# Mutations in a minibinder against a DUF559 domain-containing protein

The target is a DUF559 domain-containing protein from Alphaproteobacteria.

Target sequence: MARLGGGGSPIRSTSKAAQEVSRTAISDEHYVLDLCDAVLGLKAVRQHCFPFLTGDPDRRGYRKPLPVDGFYPALSLVVEYHERQHRERVGFFDDKPTVSGVPRGEQRRRYDERRADLLPKHGYRLIVLEVDEFAHDRAKRLLRHSNDKEIVSRRLQDFRTQVGSSSVLSAD

Starting minibinder sequence: EVDLDELNYEEYQEYMLRVFRKYSPGLTDEEFYSLSLGFIAELWINQDNYTLEEFIEGYKRLLAQ

The two are predicted to dock like this:
């Protein structure tokens, strides 16, 4: 029984969309803060600056305010998402000094510590969510597991009653 | 030419988003803001030693990842 061997070359549609897909277009920070919004029923002010929360002085002595990842004014709550290990290894600006003269990873650590110190002193609560609290791959990218919302809900449980969700009084 | 040192953070963010949008025509608005806002916050704390052209190059590298 003979077979016609004959590879046709079908015309391929061109990929004009070029889908130079950027996987980074939706950051894990943005994803985690979206979960926080959903759990709280509020929208964070993203990248908010407080006048008291500033970086090291530049050459003119000016101290720039440091943005926070998410701020919920109604709750006096700041939420930060930290993937410190990964961010410290992938620094675009590593070739030049910081305003403080220290490496950028150390500057980020100092600024994180400054946020943790000053926010409570000014009447704000700070919740820091770490990559290791969530399912993630070896590169510390979140897997975006269906359980993530429950993890966030537990970390924010003290703030859910402040938004006036159903109140359950259970005194013991 | 805008003097970045004269901008407050909101003005800086708005300006840098406008600049970076030109280099990200393939992103939806949601993708663009998700990627760009955290990057701009990092630029803000580091801008003393860098030019706008260096920031644009950094953004292009971010898009290429």
């Amino acid at each position: 029984m003979a077979r016609l061997g004959g590879g046709g070359s079908p015309i391929r549609s061109t990929s004009k969309a070029a889908q130079e897909v950027s996987r980074t277009a939706i950051s894990d920070e943005h994803y985690v803060l979206d979960l926080c919004d959903a759990v709280l029923g509020l929208k964070a002010v993203r990248q908010h600056c407080f006048p008291f929360l500033t970086g090291d002085p530049d050459r003119r002595g000016y101290r720039k305010p440091l943005p926070v990842d998410g701020f919920y004014p109604a709750l006096s709550l700041v939420v930060e998402y930290h993937e410190r290990q990964h961010r410290e290894r992938v620094g675009f600006f590593d070739d030049k000094p910081t305003v403080s003269g220290v490496p950028r990873g150390e500057q980020r650590r100092r600024y994180d510590e400054r946020r943790a110190d000053l926010l409570p002193k000014h009447g704000y609560r700070l919740i820091v969510l770490e990559v290791d609290e969530f399912a993630h791959d070896r590169a510390k990218r979140l897997l975006r597991h269906s359980n993530d919302k429950e993890i966030v809900s537990r970390r924010l449980q003290d703030f859910r009653t402040q938004v006036g969700s159903s109140s359950v009084l259970s005194a013991d | 030419e805008v003097d970045l040192d004269e901008l407050n953070y909101e003005e800086y963010q708005e300006y840098m988003l406008r600049v970076f949008r030109k280099y990200s025509p393939g992103l939806t608005d949601e993708e663009f803001y998700s990627l760009s806002l955290g990057f701009i916050a990092e630029l803000w704390i580091n801008q003393d030693n860098y030019t706008l052209e260096e920031f644009i190059e950094g953004y292009k590298r971010l898009l290429a990842q």

All structures and binding outcomes described here are computed predictions, not measurements.

## N49D

In the starting design, the initial lead, binder residue N49 sits in helix 2 and hydrogen-bonds with target K96 and P97. The aspartate candidate is predicted to bind about as well and is not carried forward. D49 only grazes target P97, T98 and V99, which suggests that the original hydrogen bonds contribute little.

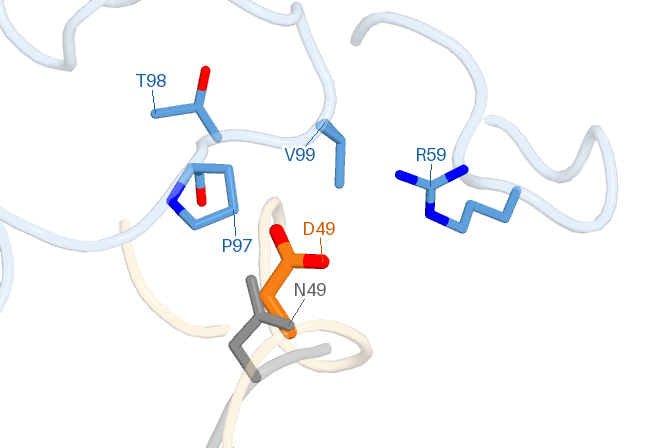
N49D, with the old side chain in gray, the new one in orange, and target R59, P97, T98 and V99 in blue. In every panel, a dashed line is a polar contact in that particular model; the text follows the consensus of the predictions, so the two can differ.

## I45L

I45, in binder helix 2, rests against target L66 and Y111. Leucine leaves predicted binding essentially unchanged, and the current lead stays. L45 keeps the same partners, so this hydrophobic patch appears to accept either branching pattern in a side chain of this size.

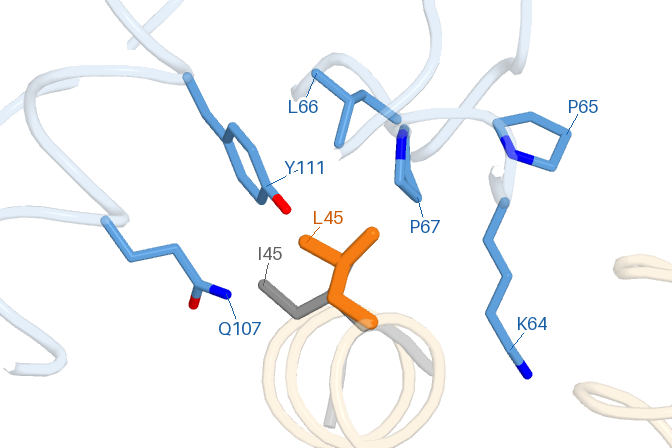
I45L among target P65, L66, P67 and Y111.

## N8S+I45M

The binder's loop residue N8 has no consistent partner, while I45 touches target L66 and Y111. This candidate is predicted to bind worse and is set aside. It cannot be placed reliably on the target, so its contacts are unknown. Flexible methionine may fit the patch less well than isoleucine or leucine, but its effect cannot be separated from that of N8S.

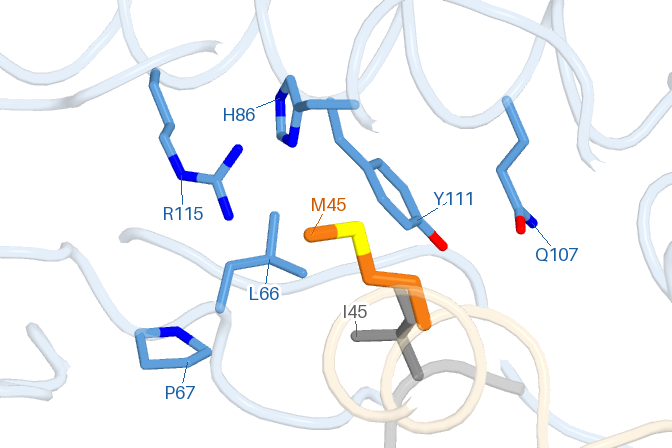
I45M with target L66, P67, Q107 and Y111.

## E31K

E31, early in binder helix 2, only brushes target A25. With the charge reversed, the candidate is predicted to bind much like the current lead, which is retained. K31 lies near target R141, an unfavorable pairing of positive charges that seems to cost little here.

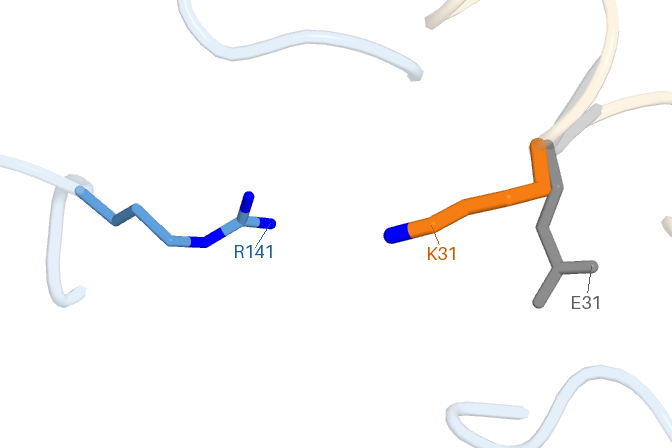
E31K near target R141, with the old binder laid onto the new pose.

## E6G+W44Y

Binder E6 lies in a loop without steady target contact. W44, in helix 2, lies against target K64, P65 and P67 and hydrogen-bonds to the P65 backbone. Predicted binding is worse, and neither mutation is kept. No dependable bound arrangement emerges. Tyrosine may cover this proline-rich loop less fully than tryptophan does, although added flexibility from glycine could also contribute.

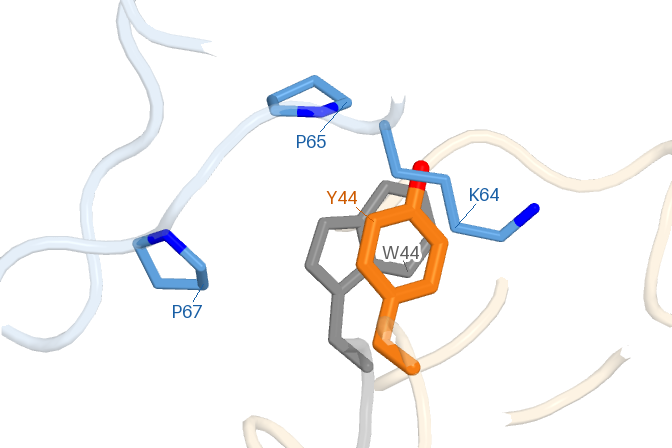
W44Y beside target K64, P65 and P67.

## G58F

G58, in binder helix 3, scarcely reaches target F92. Phenylalanine makes no appreciable difference to predicted binding, so glycine stays. The new ring meets target F92 and F93, but binder Y50 loses contact with target R104, and binder N49 loses its hydrogen bond to target P97. These changes may offset each other.

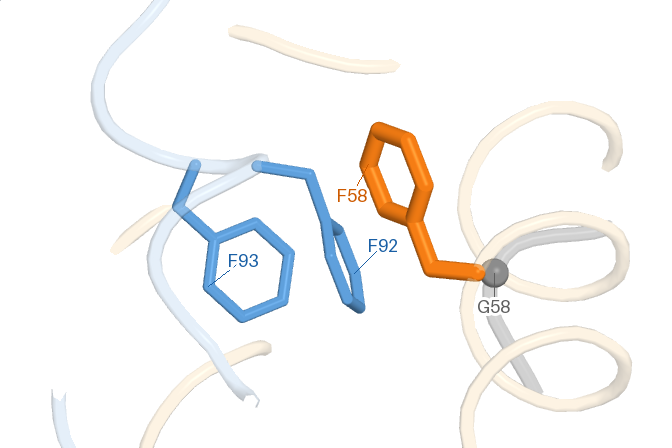
G58F with target F92 and F93.

## E54D+L63F

Both positions belong to binder helix 3, where E54 forms a salt bridge with target K96 and L63 has no regular target contact. The candidate is predicted to bind on a par with the current lead and is not adopted. D54 preserves the salt bridge and F63 gains no partner, so the shorter acid appears sufficient to reach the lysine.

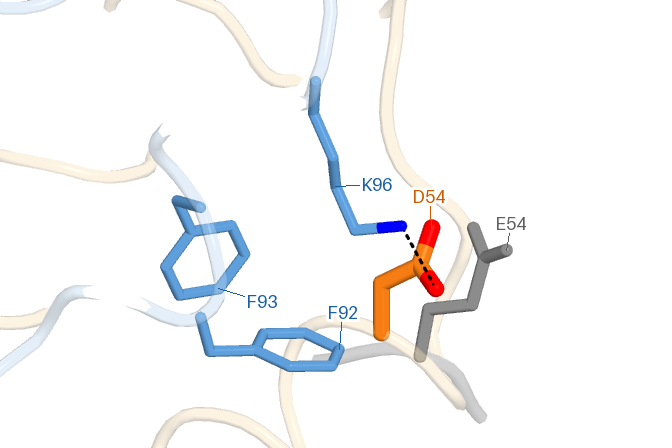
E54D with target F92, F93 and K96.

## W44M+D48H

In binder helix 2, W44 covers target K64, P65 and P67, while D48 touches target V99 and the similarly charged D58. The pair is predicted to bind far worse and is dropped. Its placement is too uncertain to assign contacts. Loss of the broad tryptophan ring would fit both this result and E6G+W44Y, but neither candidate isolates position 44.

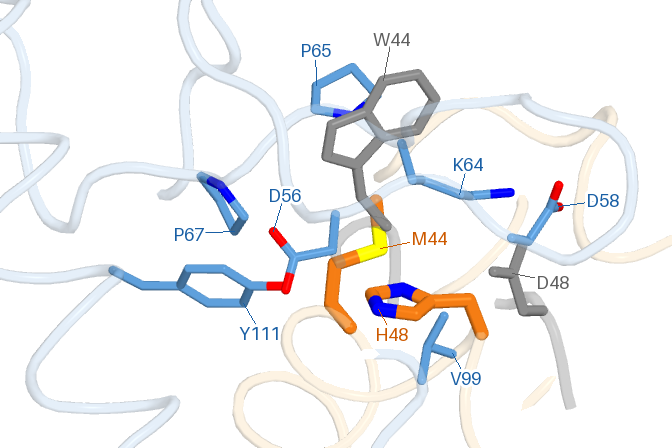
W44M+D48H with target D58, K64, P65, P67 and V99.

## Y9F

Y9, in binder helix 1, nestles against target Q47, C49 and P67. With phenylalanine, the candidate is predicted to bind far better and becomes the current lead.

F9 keeps the same neighbors. Elsewhere, binder F39 reaches target V90, binder A41 meets target Q47, and binder E42 gains a salt bridge with target R104, while binder Y50 loses some contacts. The mutation removes only a hydroxyl group, which had no hydrogen bond to the target. Burying an unpaired polar group is costly, so a plain ring may settle more comfortably here.

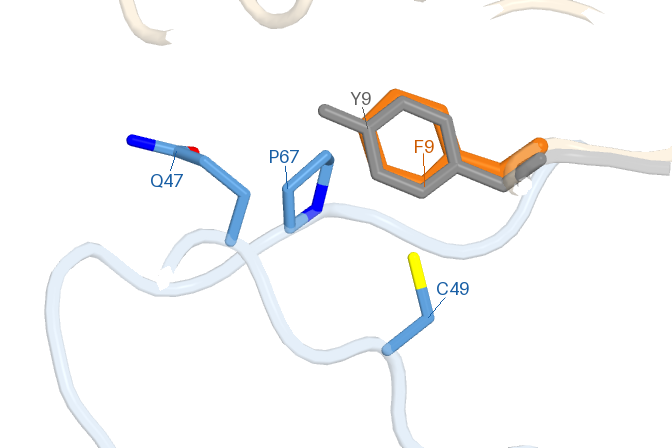
Y9F among target Q47, C49 and P67.

## E31Q

In the current lead, binder E31 leans on target A25. The neutral amide is predicted to bind far worse, and glutamate is retained. Q31 has no steady partner, and the contacts with target V90 and Q47 that accompanied Y9F disappear. Loss of negative charge alone is a poor explanation, since E31K was tolerated in the starting design. The position may matter more in the arrangement adopted with F9, but the contacts do not account for so large an effect.

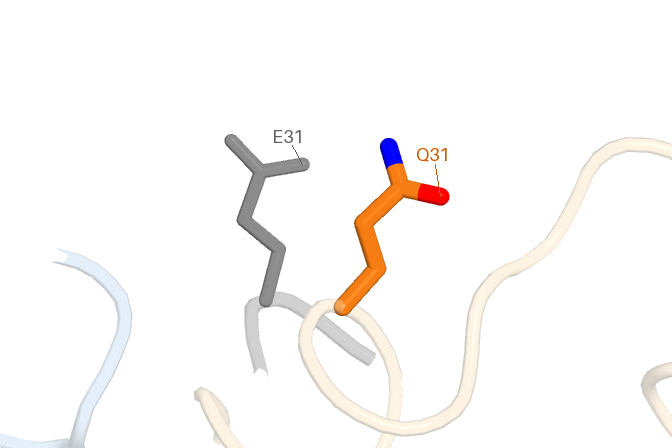
E31Q, with the old binder laid onto the new pose and no target residue close enough to draw.

## N49M

Binder N49 now hydrogen-bonds to the backbone of target P97 and T98. Predicted binding holds steady with methionine, and the current lead is unchanged. M49 lies along target P97, T98 and V99, apparently exchanging polar contacts for nonpolar ones of similar value. As with N49D, the asparagine's hydrogen bonds seem dispensable.

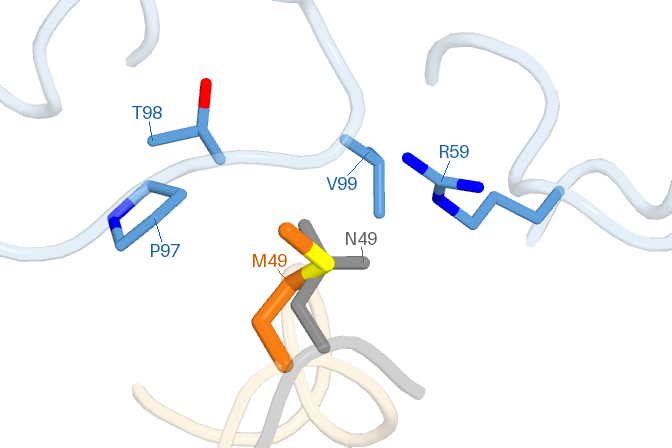
N49M with target R59, P97, T98 and V99.

## R61M

R61, in binder helix 3, lies against target F92. The methionine candidate is predicted to bind worse and is discarded. M61 still touches F92, but binder E30 loses contact with target I26, and binder S34 and Y50 lose hydrogen bonds to the target backbone. Arginine may help maintain the binder's overall seating, as the local contact does not explain the result.

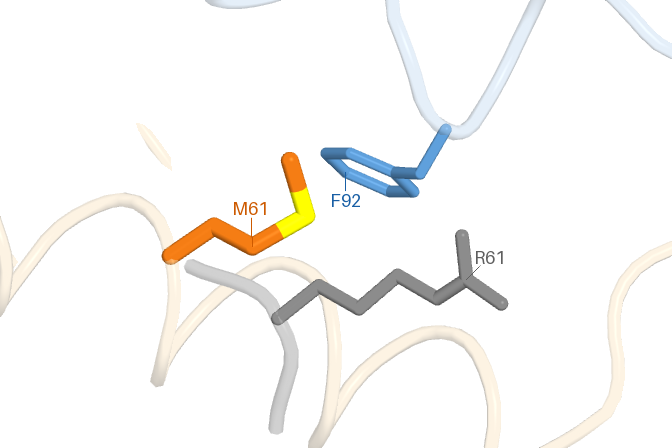
R61M beside target F92.

## E42K

E42, in the middle of binder helix 2, forms salt bridges with target R104 and R108. Reversing its charge worsens predicted binding, so glutamate remains. K42 makes no lasting target contact, and binder E30, S34 and F39 also lose interactions. The likely cause is that lysine is repelled by the arginines that attracted the acid.

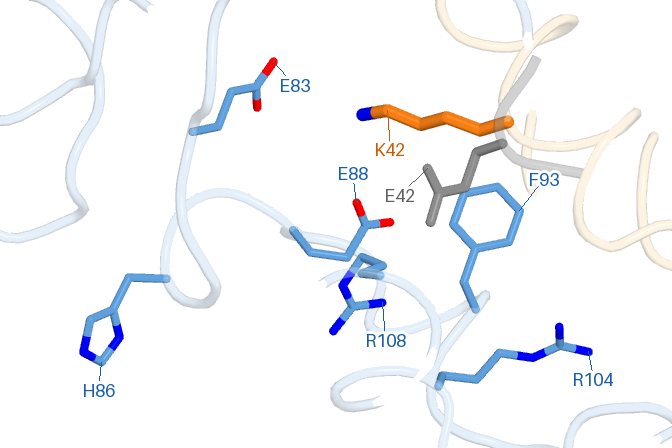
E42K with target E88, F93, R104 and R108.

## L35K

L35, in binder helix 2, makes only glancing contact with target A25. This candidate is predicted to bind better and takes over as the current lead, carrying Y9F+L35K. K35 merely skims target T24, while binder A41 and N49 lose contacts with target Q47 and T98, respectively. The contacts do not explain the gain, though lysine may suit a solvent-facing edge better than leucine.

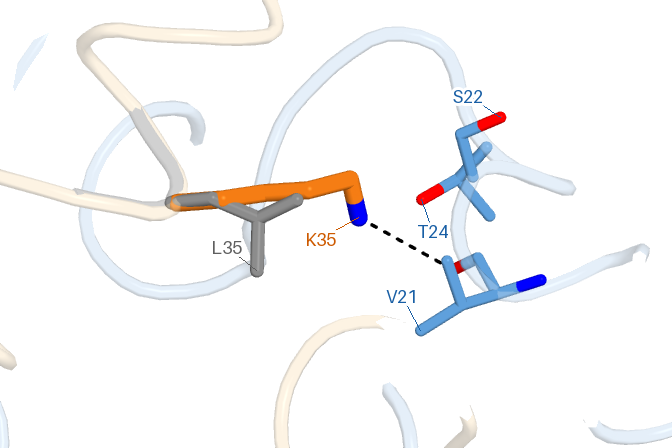
L35K with target V21, S22 and T24, with the old binder laid onto the new pose.

## I45H+L62R

Binder I45 occupies the patch formed by target L66 and Y111, and L62, in binder helix 3, touches target V90. Predicted binding is far worse with these mutations, and both are rejected. H45 retains its partners, adds target K64 and hydrogen-bonds to the backbone of target P65. However, R62 hardly reaches V90, and binder N46 loses its hold on target T98 and V99. Both mutations put polar groups at hydrophobic contacts, so either could be responsible.

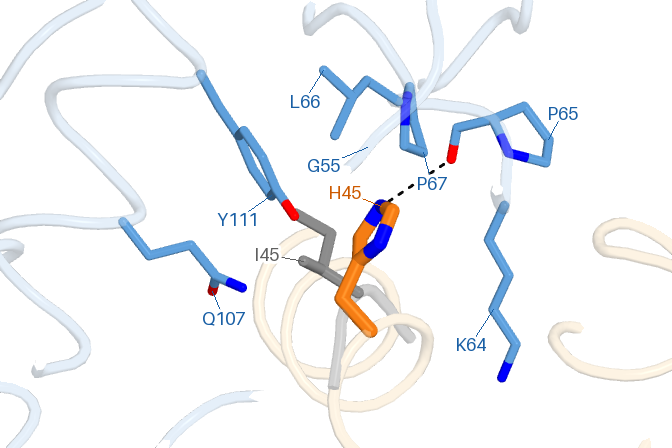
I45H among target K64, P65, L66 and Y111.

## G38K+F55S

G38, in binder helix 2, lightly touches target Q47, while F55, in binder helix 3, rests on target F93. The candidate is predicted to bind better, and both mutations join the current lead.

K38 forms a salt bridge with target D69, which glycine could not offer. S55 has no steady target contact, but binder F39 and Y50 now meet target F92, and binder E42 meets target F93. The new charge pair is a plausible source of the gain, as is rearrangement around the target's aromatic rings once the bulky F55 is gone. Neither mutation is tested alone.

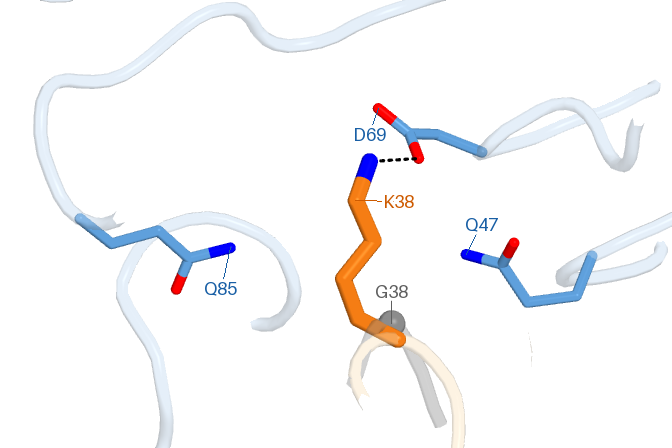
G38K with target Q47, D69 and Q85.

## S34Q+N49I

In binder helix 2, S34 fits against target I26 and H30 and hydrogen-bonds with target S27, while N49 touches target P97 and bonds to its backbone. This combination is predicted to bind worse, leaving the current lead in place. Q34 hydrogen-bonds to H30 but gives up I26 and S27, and I49 contacts target K96, T98 and V99. Because position 49 tolerated aspartate and methionine, the longer side chain at 34 is the likelier cause, though a cost from isoleucine cannot be excluded.

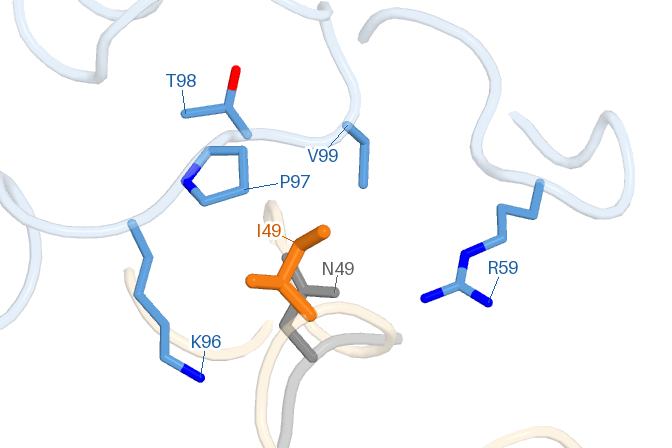
N49I with target K96, P97, T98 and V99.

## Y9F+L35K+G38K+F55S

The best design of the series carries these four mutations. It is predicted to bind far better than the starting design, and its interface is modelled with confidence.

Final sequence: EVDLDELNFEEYQEYMLRVFRKYSPGLTDEEFYSKSLKFIAELWINQDNYTLEESIEGYKRLLAQ

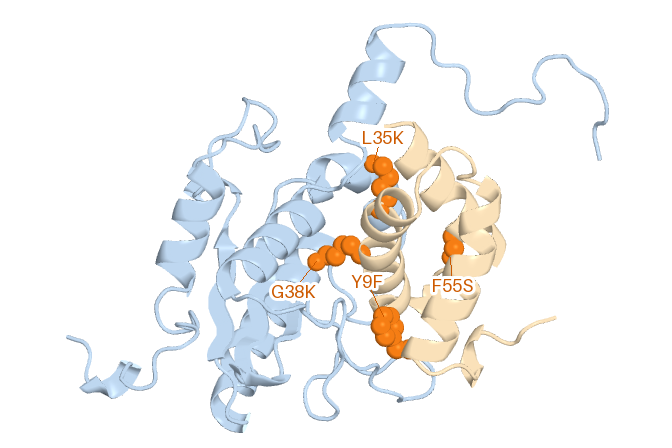
The final complex, with the target in pale blue, the binder in pale orange and side chains that differ from the start as orange spheres.

## What the predictions favor

The predictions favor an interface carried mainly by binder helix 2, supported by phenylalanine rather than tyrosine at position 9, against target Q47, C49 and P67. Tryptophan at 44 covers target K64, P65 and P67, and isoleucine or leucine at 45 suits target L66 and Y111. A small polar residue at 34 fits beside target I26 and S27. The evidence against other residues at 34, 44 and 45 comes only from paired mutations.

Among charged side chains, the favored pattern is lysine at 38 facing target D69, seen together with serine at 55, an acid at 54 facing target K96, and lysine at the peripheral position 35. Glutamate is preferred to lysine at 42, although its salt bridges are absent from the final model. Binder F39, L43 and Y50 cover target F92 and F93, where an extra ring at 58 brings no predicted benefit. Position 49 tolerates varied chemistry.

The predictions argue against a positive charge at 42, polar replacements at 45 and 62 together, and candidates that give up W44. They also disfavor E31Q and R61M, which shows that a binder residue with little direct contact is not necessarily free to change.